Client: What is the starting design, and how does it sit on its target?

Consultant: It is a nanobody against tRNA 2-thiouridine synthesizing protein E from Paucidesulfovibrio. The structures and outcomes that follow are a model's predictions, plausible but untested by experiment.

Target: MATVEFNGKSFEVDEDGFLQSFDGWNPDWVEYVKEQEGIAEITDDHQKVIEFLQDYYKKNGIAPMVRILSKVTGFKLKQIYELFPSGPGKGACKMAGLPKPTGCV

Starting nanobody: QVQLQESGGGLVQAGGSLRLSCAVSGITVSTSLMYWYRQAPGKQRELVAIIFTRGGTGYADSAKGRFTISRDNTKNTVYLQMDNLKPEDTAVYYCNASANFVTYWGQGTQVTVSS

Predicted complex (target, then binder):
């Protein structure tokens, strides 16, 4: 277990930099991951992905498959990589505060 | 308590239009994820449209270019404008809300498109 300090907030992360628990998520986490990903600005398109991922995770206990994410947001996989350079798992799910996904993202 | 009440369904000829309404109480539509789903007889319930808290929208492929989701925050109401209706659009249409990660369903409104 490790701790990340950003904007006066502390975040508990796993060995791959994912939050240990969604309960540790707040908006400063988005800014932290934005900097790590080299994303210039969090746009409304980024927020669509994050908002849906969080909603799906809280309802189902797991991250959605990429096909479900694409269907709901209207973003194809290529567009998801344009928004989140590390992709739907290491990029989008991490920024949304989901624990490291096992299998389905 | 939270209530979602759909209205505006009915019988319409192919090529026609309907506007569905979802009147919401107990939660605020502008801070909730709002969805329209539909279920045709013998089929699984499927997503039709979503409006995100910041106002962005998403559509199933079957709805793109024909359906428009919108909301009126002063009336706490979500709409689905359905244009160029096809017999394949015949289904019960459901309003769905997610507020603070809790999900709520309406009772549904029937849309029947005759050829």
């Amino acid at each position: 277990m490790a701790t990340v300090e950003f904007n006066g907030k502390s975040f508990e992360v796993d060995e791959d930099g994912f939050l240990q628990s969604f309960d540790g998520w707040n908006p400063d986490w988005v800014e932290y991951v934005k900097e790590q990903e080299g994303i210039a600005e969090i746009t409304d398109d980024h927020q669509k992905v994050i908002e849906f991922l969080q909603d799906y995770y809280k309802k189902n206990g797991i991250a959605p498959m990429v096909r479900i994410l694409s269907k709901v947001t209207g973003f194809k996989l290529k567009q998801i990589y344009e928004l989140f350079p590390s992709g739907p798992g290491k990029g989008a799910c991490k920024m949304a505060g989901l624990p490291k996904p096992t299998g389905c993202v | 308590q939270v209530q979602l009440q759909e209205s505006g369904g009915g019988l319409v000829q192919a090529g026609g239009s309907l506007r569905l309404s979802c009147a919401v109480s107990g939660i605020t539509v502008s801070t909730s994820l709002m969805y329209w789903y539909r279920q045709a007889p013998g089929k699984q319930r499927e997503l039709v449209a979503i409006i995100f808290t910041r106002g962005g929208t998403g559509y199933a492929d079957s709805a793109k270019g024909r359906f428009t989701i919108s909301r009126d925050n002063t009336k706490n109401t979500v709409y689905l404008q359905m244009d160029n209706l096809k017999p394949e659009d015949t289904a019960v249409y459901y309003c769905n809300a997610s507020a603070n990660f809790v999900t709520y369903w309406g009772q549904g409104t029937q849309v029947t498109v005759s050829s």

Numbering is sequential along each chain, with no antibody scheme. The nanobody lies against a largely helical surface. In CDR1, Leu33 rests on target Glu51 and Asp55, and Tyr35 hydrogen-bonds to that aspartate. In CDR2, Phe52 meets target Lys48, Phe52 and Thr73, Thr53 bonds to target Glu51, and Arg54 forms a salt bridge with target Asp44. The binder's Leu47 and Ile50 cover target Val72. In CDR3, Ser98 bonds to target Asp55 and Lys59, while Phe101 lies against target Phe22, Gln54 and Lys58.

Client: What does T31S+S98T+F101L do?

Consultant: It is predicted to be neutral, so the starting design stays. Position 31 makes no lasting contact either way. Thr98 bonds to target Lys59 but not Asp55, and Leu101 keeps only target Lys58 of the ring's partners.

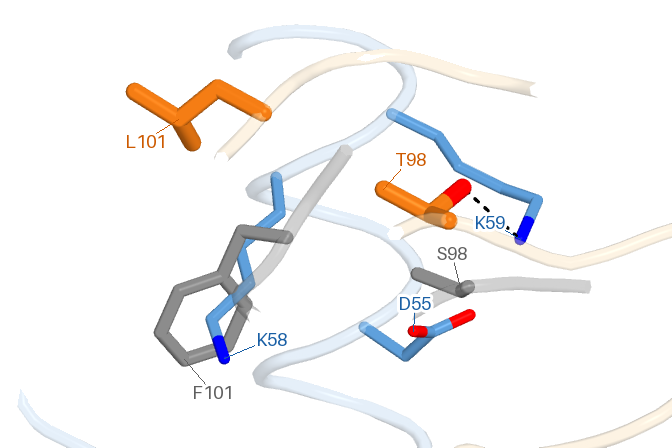
F101L and S98T by target Asp55, Lys58 and Lys59, with the old binder overlaid on the new pose, old side chains gray, new ones orange and target residues blue. The close-ups each come from a single predicted structure, whose polar contacts are dashed; the description keeps to bonds found in a majority of the models.

Client: And L33Y+Y35R+T53Y?

Consultant: Expect a much weaker binder, with no reliable placement on the target. All three replaced residues engage target Glu51 or Asp55. Larger side chains may not fit there, though no single substitution can be blamed.

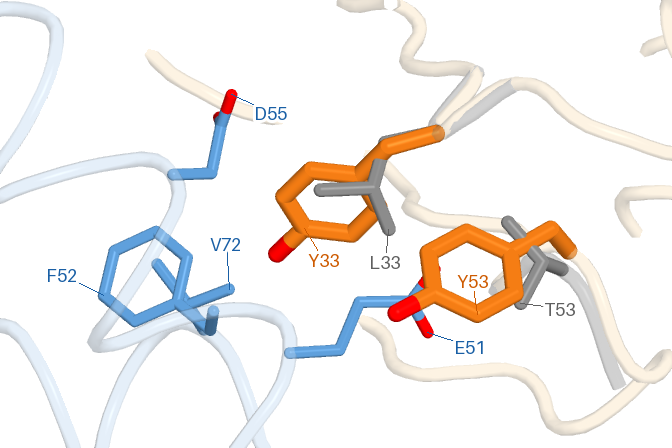
L33Y and T53Y overlaid on the earlier pose, near target Glu51, Phe52 and Asp55.

Client: How about Y35I+I50V+F52I?

Consultant: This is predicted to be strongly deleterious, and the binding position becomes uncertain. Isoleucine cannot make Tyr35's hydrogen bond to target Asp55, and the smaller residues at 50 and 52 may cover target Val72 and Thr73 less well.

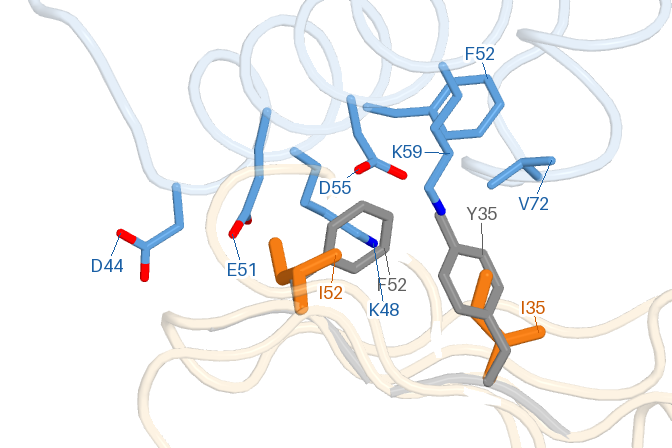
F52I and Y35I overlaid on the earlier pose, near target Lys48, Phe52 and Asp55.

Client: What about T103S?

Consultant: It is predicted to be beneficial and becomes the best design so far. Both threonine and serine only graze target Lys59, so the contacts do not explain the gain.

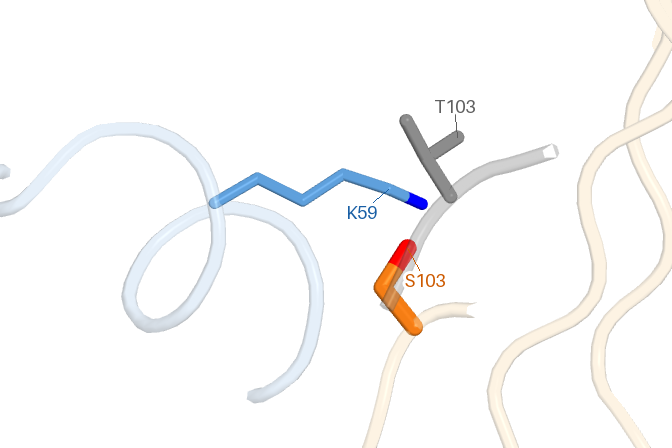
T103S beside target Lys59.

Client: What happens with R54K+G58A+F101L?

Consultant: The expected result is a far weaker binder without a settled pose. The substitutions alter the salt bridge to target Asp44, add a methyl near target Val72, and remove the ring lying against target Phe22 and Trp25. Their effects cannot be separated.

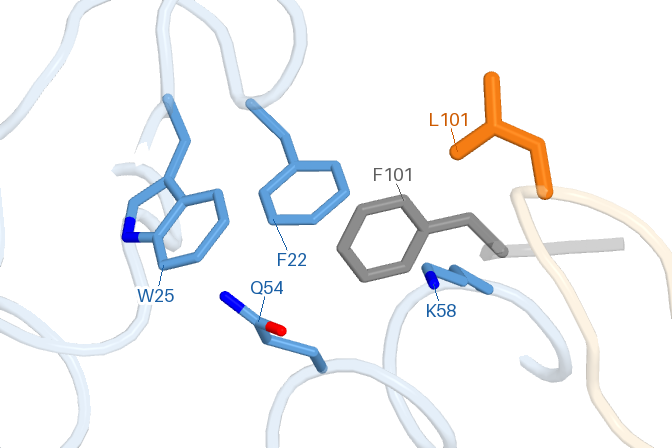
F101L near target Phe22, Trp25, Gln54 and Lys58.

Client: And R54A+S98T+F101L?

Consultant: This is expected to be a stronger binder, and it is now the best design so far. Ala54 touches target Asp44 without a salt bridge. Thr98 bonds to and rests against target Asp55, while the binder's Tyr37 picks up a bond to target Lys59. Leu101 retains target Phe22, Trp25 and Gln54. The gain belongs to the set, but neither the salt bridge nor the ring appears essential.

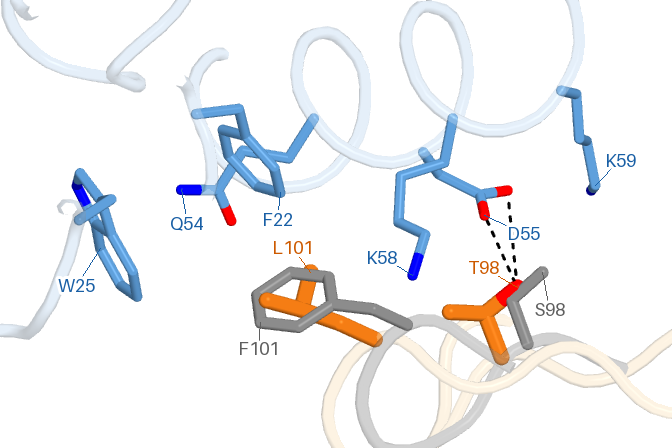
F101L and S98T with target Phe22, Trp25, Gln54, Asp55 and Lys59.

Client: What does G58A+A99I+S103E give?

Consultant: It is predicted to be highly deleterious. Glu103 gains a salt bridge to target Lys59, but the binder's Tyr37 loses its bond to that lysine, and its Phe52 leaves target Val72 and Thr73. Ala58 and Ile99 add no firm contact. A new charge pair does not guarantee a better interface.

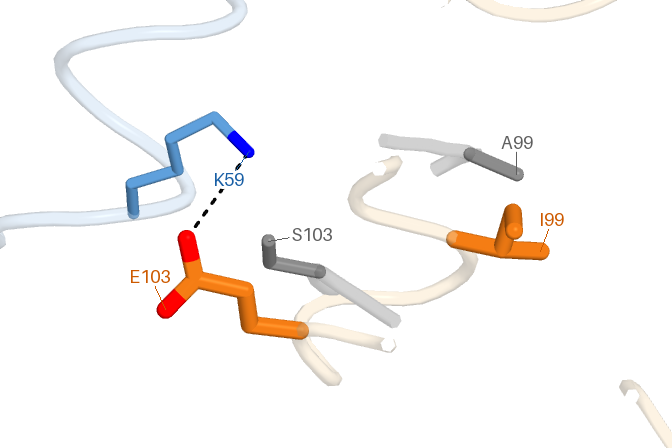
S103E and A99I with target Lys59, the old binder overlaid on the new pose.

Client: What about T98G?

Consultant: That alone is expected to make a much weaker binder. Glycine hardly reaches target Asp55, losing threonine's hydrogen bond and close fit, and Ala54 slips off target Asp44. The side chain probably anchors CDR3, which glycine may also loosen.

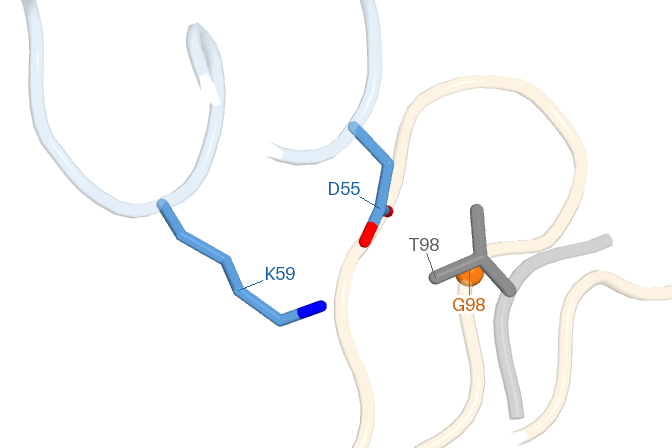
T98G near target Asp55 and Lys59.

Client: And G58N+N96T+T98E?

Consultant: The set is predicted to be severely deleterious, leaving no dependable pose. Asn96 bonds to target Lys59 in the best design so far, and threonine may fall short. Glu98 would bring a negative charge up to target Asp55. Either could outweigh whatever Asn58 does.

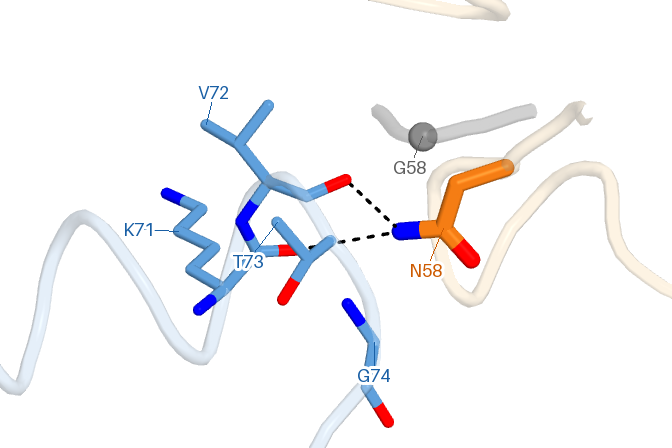
G58N beside target Lys71, Val72, Thr73 and Gly74.

Client: How does L33F+F52R+S103T fare?

Consultant: A far weaker binder is expected, with no clear docking position. Arginine would replace the binder's Phe52 with a positive charge near target Lys48, and Phe33 might crowd target Glu51 and Asp55. S103T also undoes an earlier predicted gain.

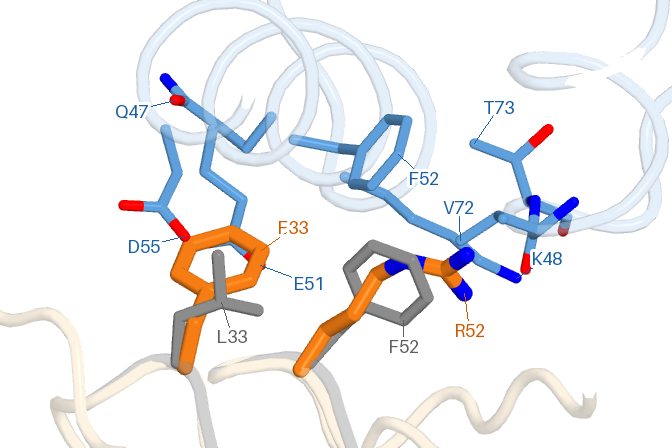
F52R and L33F overlaid on the earlier pose, near target Lys48, Glu51 and Asp55.

Client: What about Y35R+T57K+Y59R?

Consultant: It too is predicted to be strongly deleterious, and its placement is unresolved. Binder positions 57 and 59 have little or no contact to lose. Arg35 could in principle pair with target Asp55, but Tyr35's fit there is gone, and the lysine-rich site may repel so much positive charge.

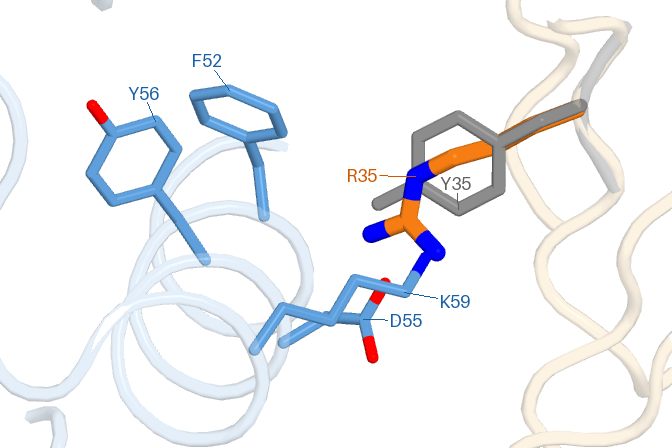
Y35R overlaid on the earlier pose, near target Phe52, Asp55, Tyr56 and Lys59.

Client: And A54R+G58N+V102G?

Consultant: This is predicted to be beneficial and takes over as the best design so far. Arg54 restores the salt bridge to target Asp44 and lies along target Gln47. Where glycine only brushed target Val72, Asn58 bonds to the backbone of target Lys71 and Val72 and rests on Thr73. Its amide suits a helix end, where backbone carbonyls are often free. Gly102 just skims target Lys58, and Tyr37 loses its bond to target Lys59. No substitution is isolated, so the credit stays with the set.

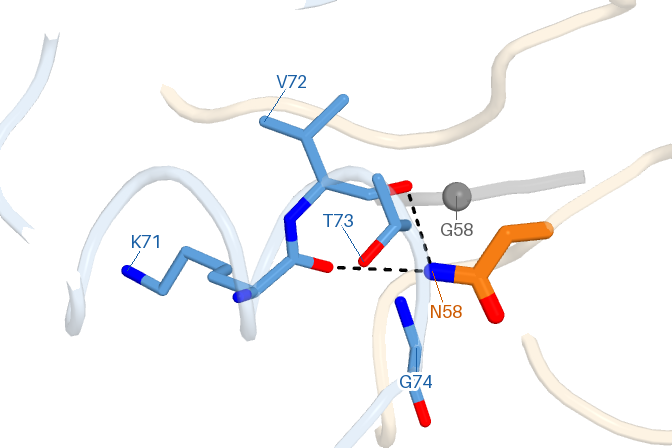
G58N with target Lys71, Val72, Thr73 and Gly74.

Client: What does S103K do?

Consultant: On its own it is expected to give a far weaker binder. Ser103 now sits against target Lys59, whereas lysine finds no stable partner, plausibly because like charges repel. Tyr35 also fits less closely to target Asp55, and Thr98 loses target Lys58.

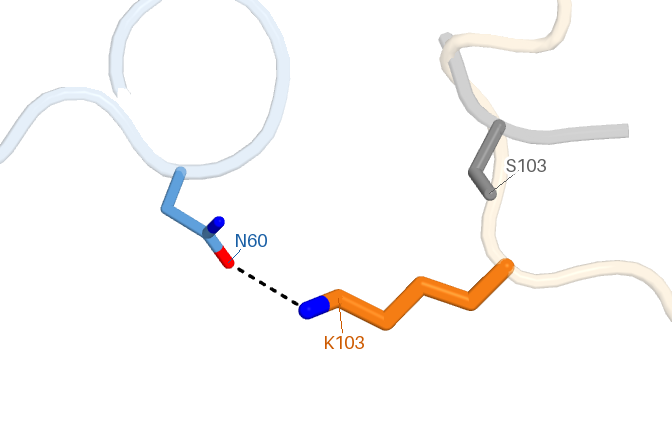
S103K near target Asn60, the old binder overlaid on the new pose.

Client: How about L33N+T53S+L101G?

Consultant: The combination is predicted to be deleterious. Asn33 bonds to target Asp55 but gives up leucine's nonpolar contact with target Glu51, Phe52 and Asp55. Ser53 keeps a bond to target Glu51 but loses the backbone bond and snug fit, and Gly101 has no steady contact. New polar links, including Arg54 to target Glu51, apparently do not repay the lost packing.

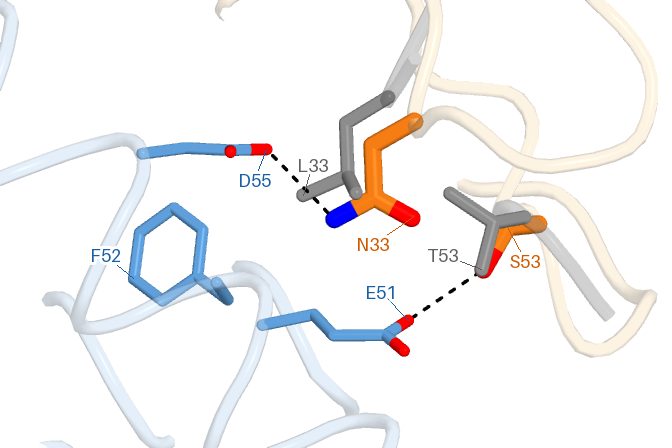
L33N and T53S with target Glu51, Phe52 and Asp55.

Client: And N58P+N96M+L101K?

Consultant: Expect a much weaker binder that cannot be placed with confidence. Proline cannot donate Asn58's bonds to the target backbone, methionine is a poor stand-in for Asn96's bond to target Lys59, and Lys101 would put a like charge near target Lys58. Any of these might contribute.

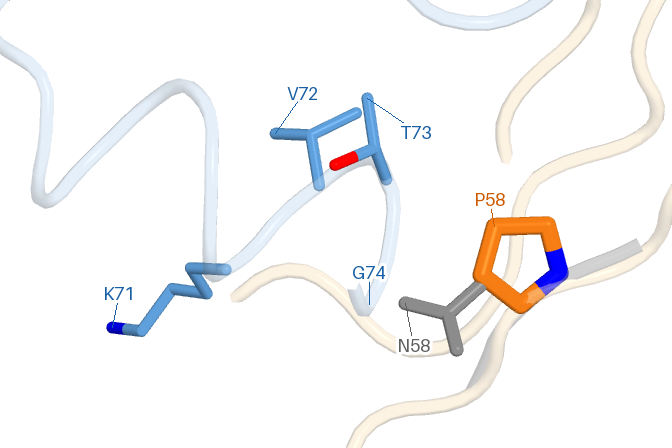
N58P overlaid on the earlier pose, near target Lys71, Val72 and Thr73.

Client: What about T98H?

Consultant: It is predicted to be deleterious. Histidine still bonds to target Asp55 and touches Lys59, but loses target Lys58. Leu101 gains a backbone bond to target Lys58, while Asn96 loses its bond to target Lys59. The ring may be too bulky for a spot that threonine fills neatly.

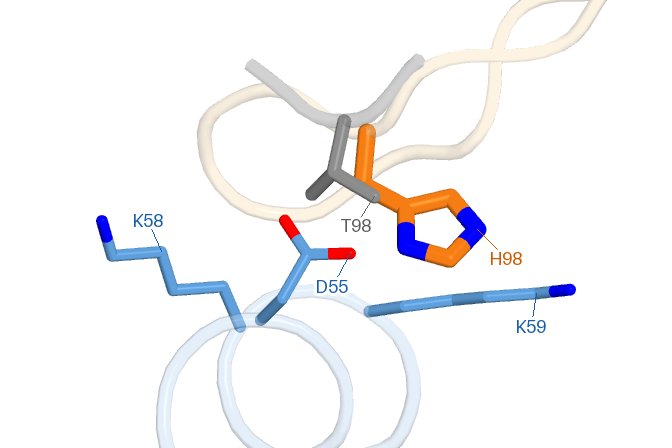
T98H among target Asp55, Lys58 and Lys59.

Client: And F52Y?

Consultant: A weaker binder is expected. Tyrosine keeps target Lys48 and adds a bond to the backbone of target Val72, but loses contact with target Thr73. The hydroxyl probably shifts the ring, costing more than its bond returns.

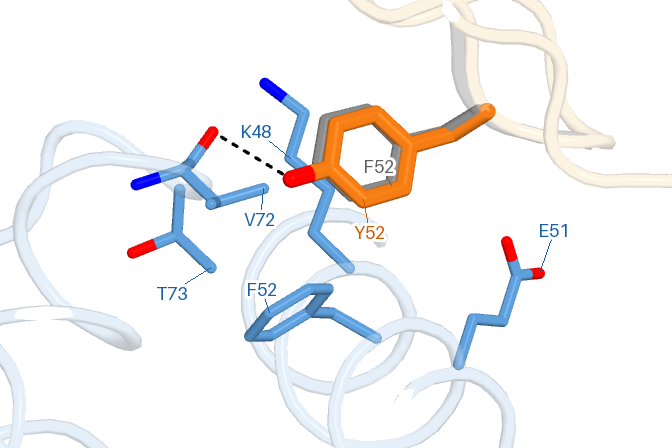
F52Y near target Lys48, Val72 and Thr73.

Client: What happens with Y35L+T53Y+T98L?

Consultant: It is predicted to be highly deleterious, with no trustworthy pose. Neither leucine side chain can bond to target Asp55 as Tyr35 and Thr98 do, and Tyr53 may be too large for threonine's place against target Glu51.

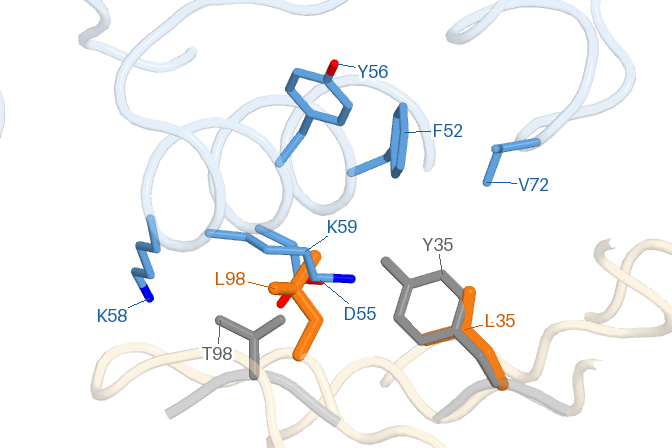
T98L and Y35L overlaid on the earlier pose, near target Asp55, Lys58 and Lys59.

Client: And Y35W+F52Y+N58G?

Consultant: This is expected to be a far weaker binder. Trp35 touches target Phe52, Asp55 and Val72 but lacks tyrosine's hydrogen bond. Leu33 loses target Phe52, and Leu47 and Ile50 lose target Val72, perhaps displaced by the larger ring. Tyr52 trades target Thr73 for Glu51, and Gly58 forfeits the bonds to the target backbone.

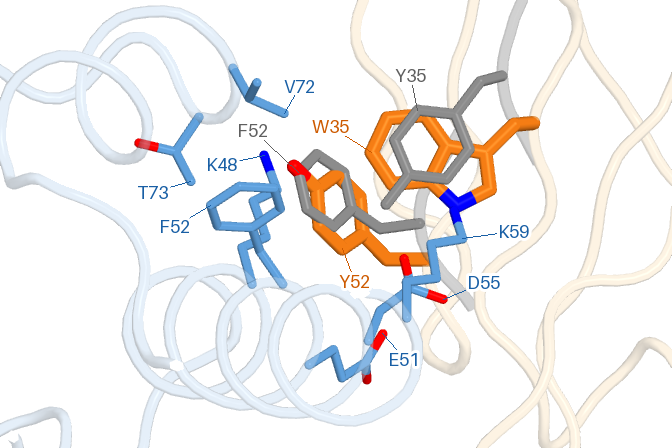
Y35W and F52Y with target Lys48, Glu51, Phe52, Asp55 and Val72.

Client: Which design is best overall?

Consultant: The one reached with A54R+G58N+V102G. It differs from the start by G58N+S98T+F101L+V102G+T103S, has a confidently modelled interface, and is expected to be a much stronger binder.

Final nanobody: QVQLQESGGGLVQAGGSLRLSCAVSGITVSTSLMYWYRQAPGKQRELVAIIFTRGGTNYADSAKGRFTISRDNTKNTVYLQMDNLKPEDTAVYYCNATANLGSYWGQGTQVTVSS

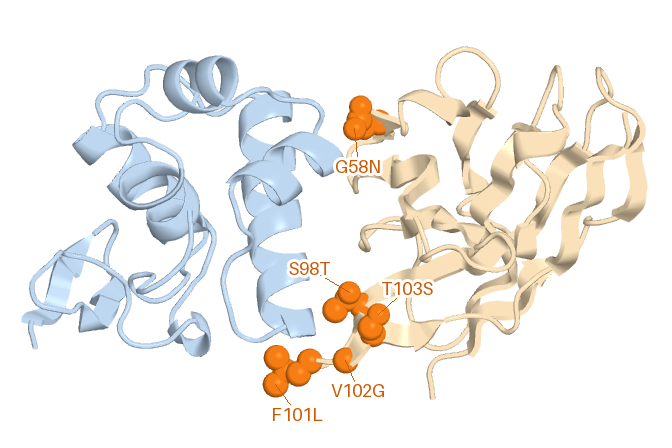
The final complex, target pale blue and binder pale orange, with side chains that differ from the start as orange spheres.

Client: So what does this target want from a binder?

Consultant: The predictions favor hydrogen bonds from close-fitting, uncharged side chains: Tyr35 and Thr98 to target Asp55, Thr53 to target Glu51, Asn96 to target Lys59, and Asn58 to the backbone of target Lys71 and Val72. Around these they favor nonpolar cover, with Leu33 over target Glu51 and Phe52, Leu47 and Ile50 over target Val72, and the binder's Phe52 against target Lys48 and Thr73. Arg54 suits target Asp44 but seems dispensable, and little Ser103 suits the spot beside target Lys59.

The clearest things to avoid, each seen in a single substitution, are glycine or histidine at 98, tyrosine at 52 and lysine at 103. Replacing Tyr35 or adding bulk at 33 or 53 also looks unfavorable, though only combinations support that. An extra hydrogen bond or salt bridge is generally not predicted to pay when it costs the surrounding fit.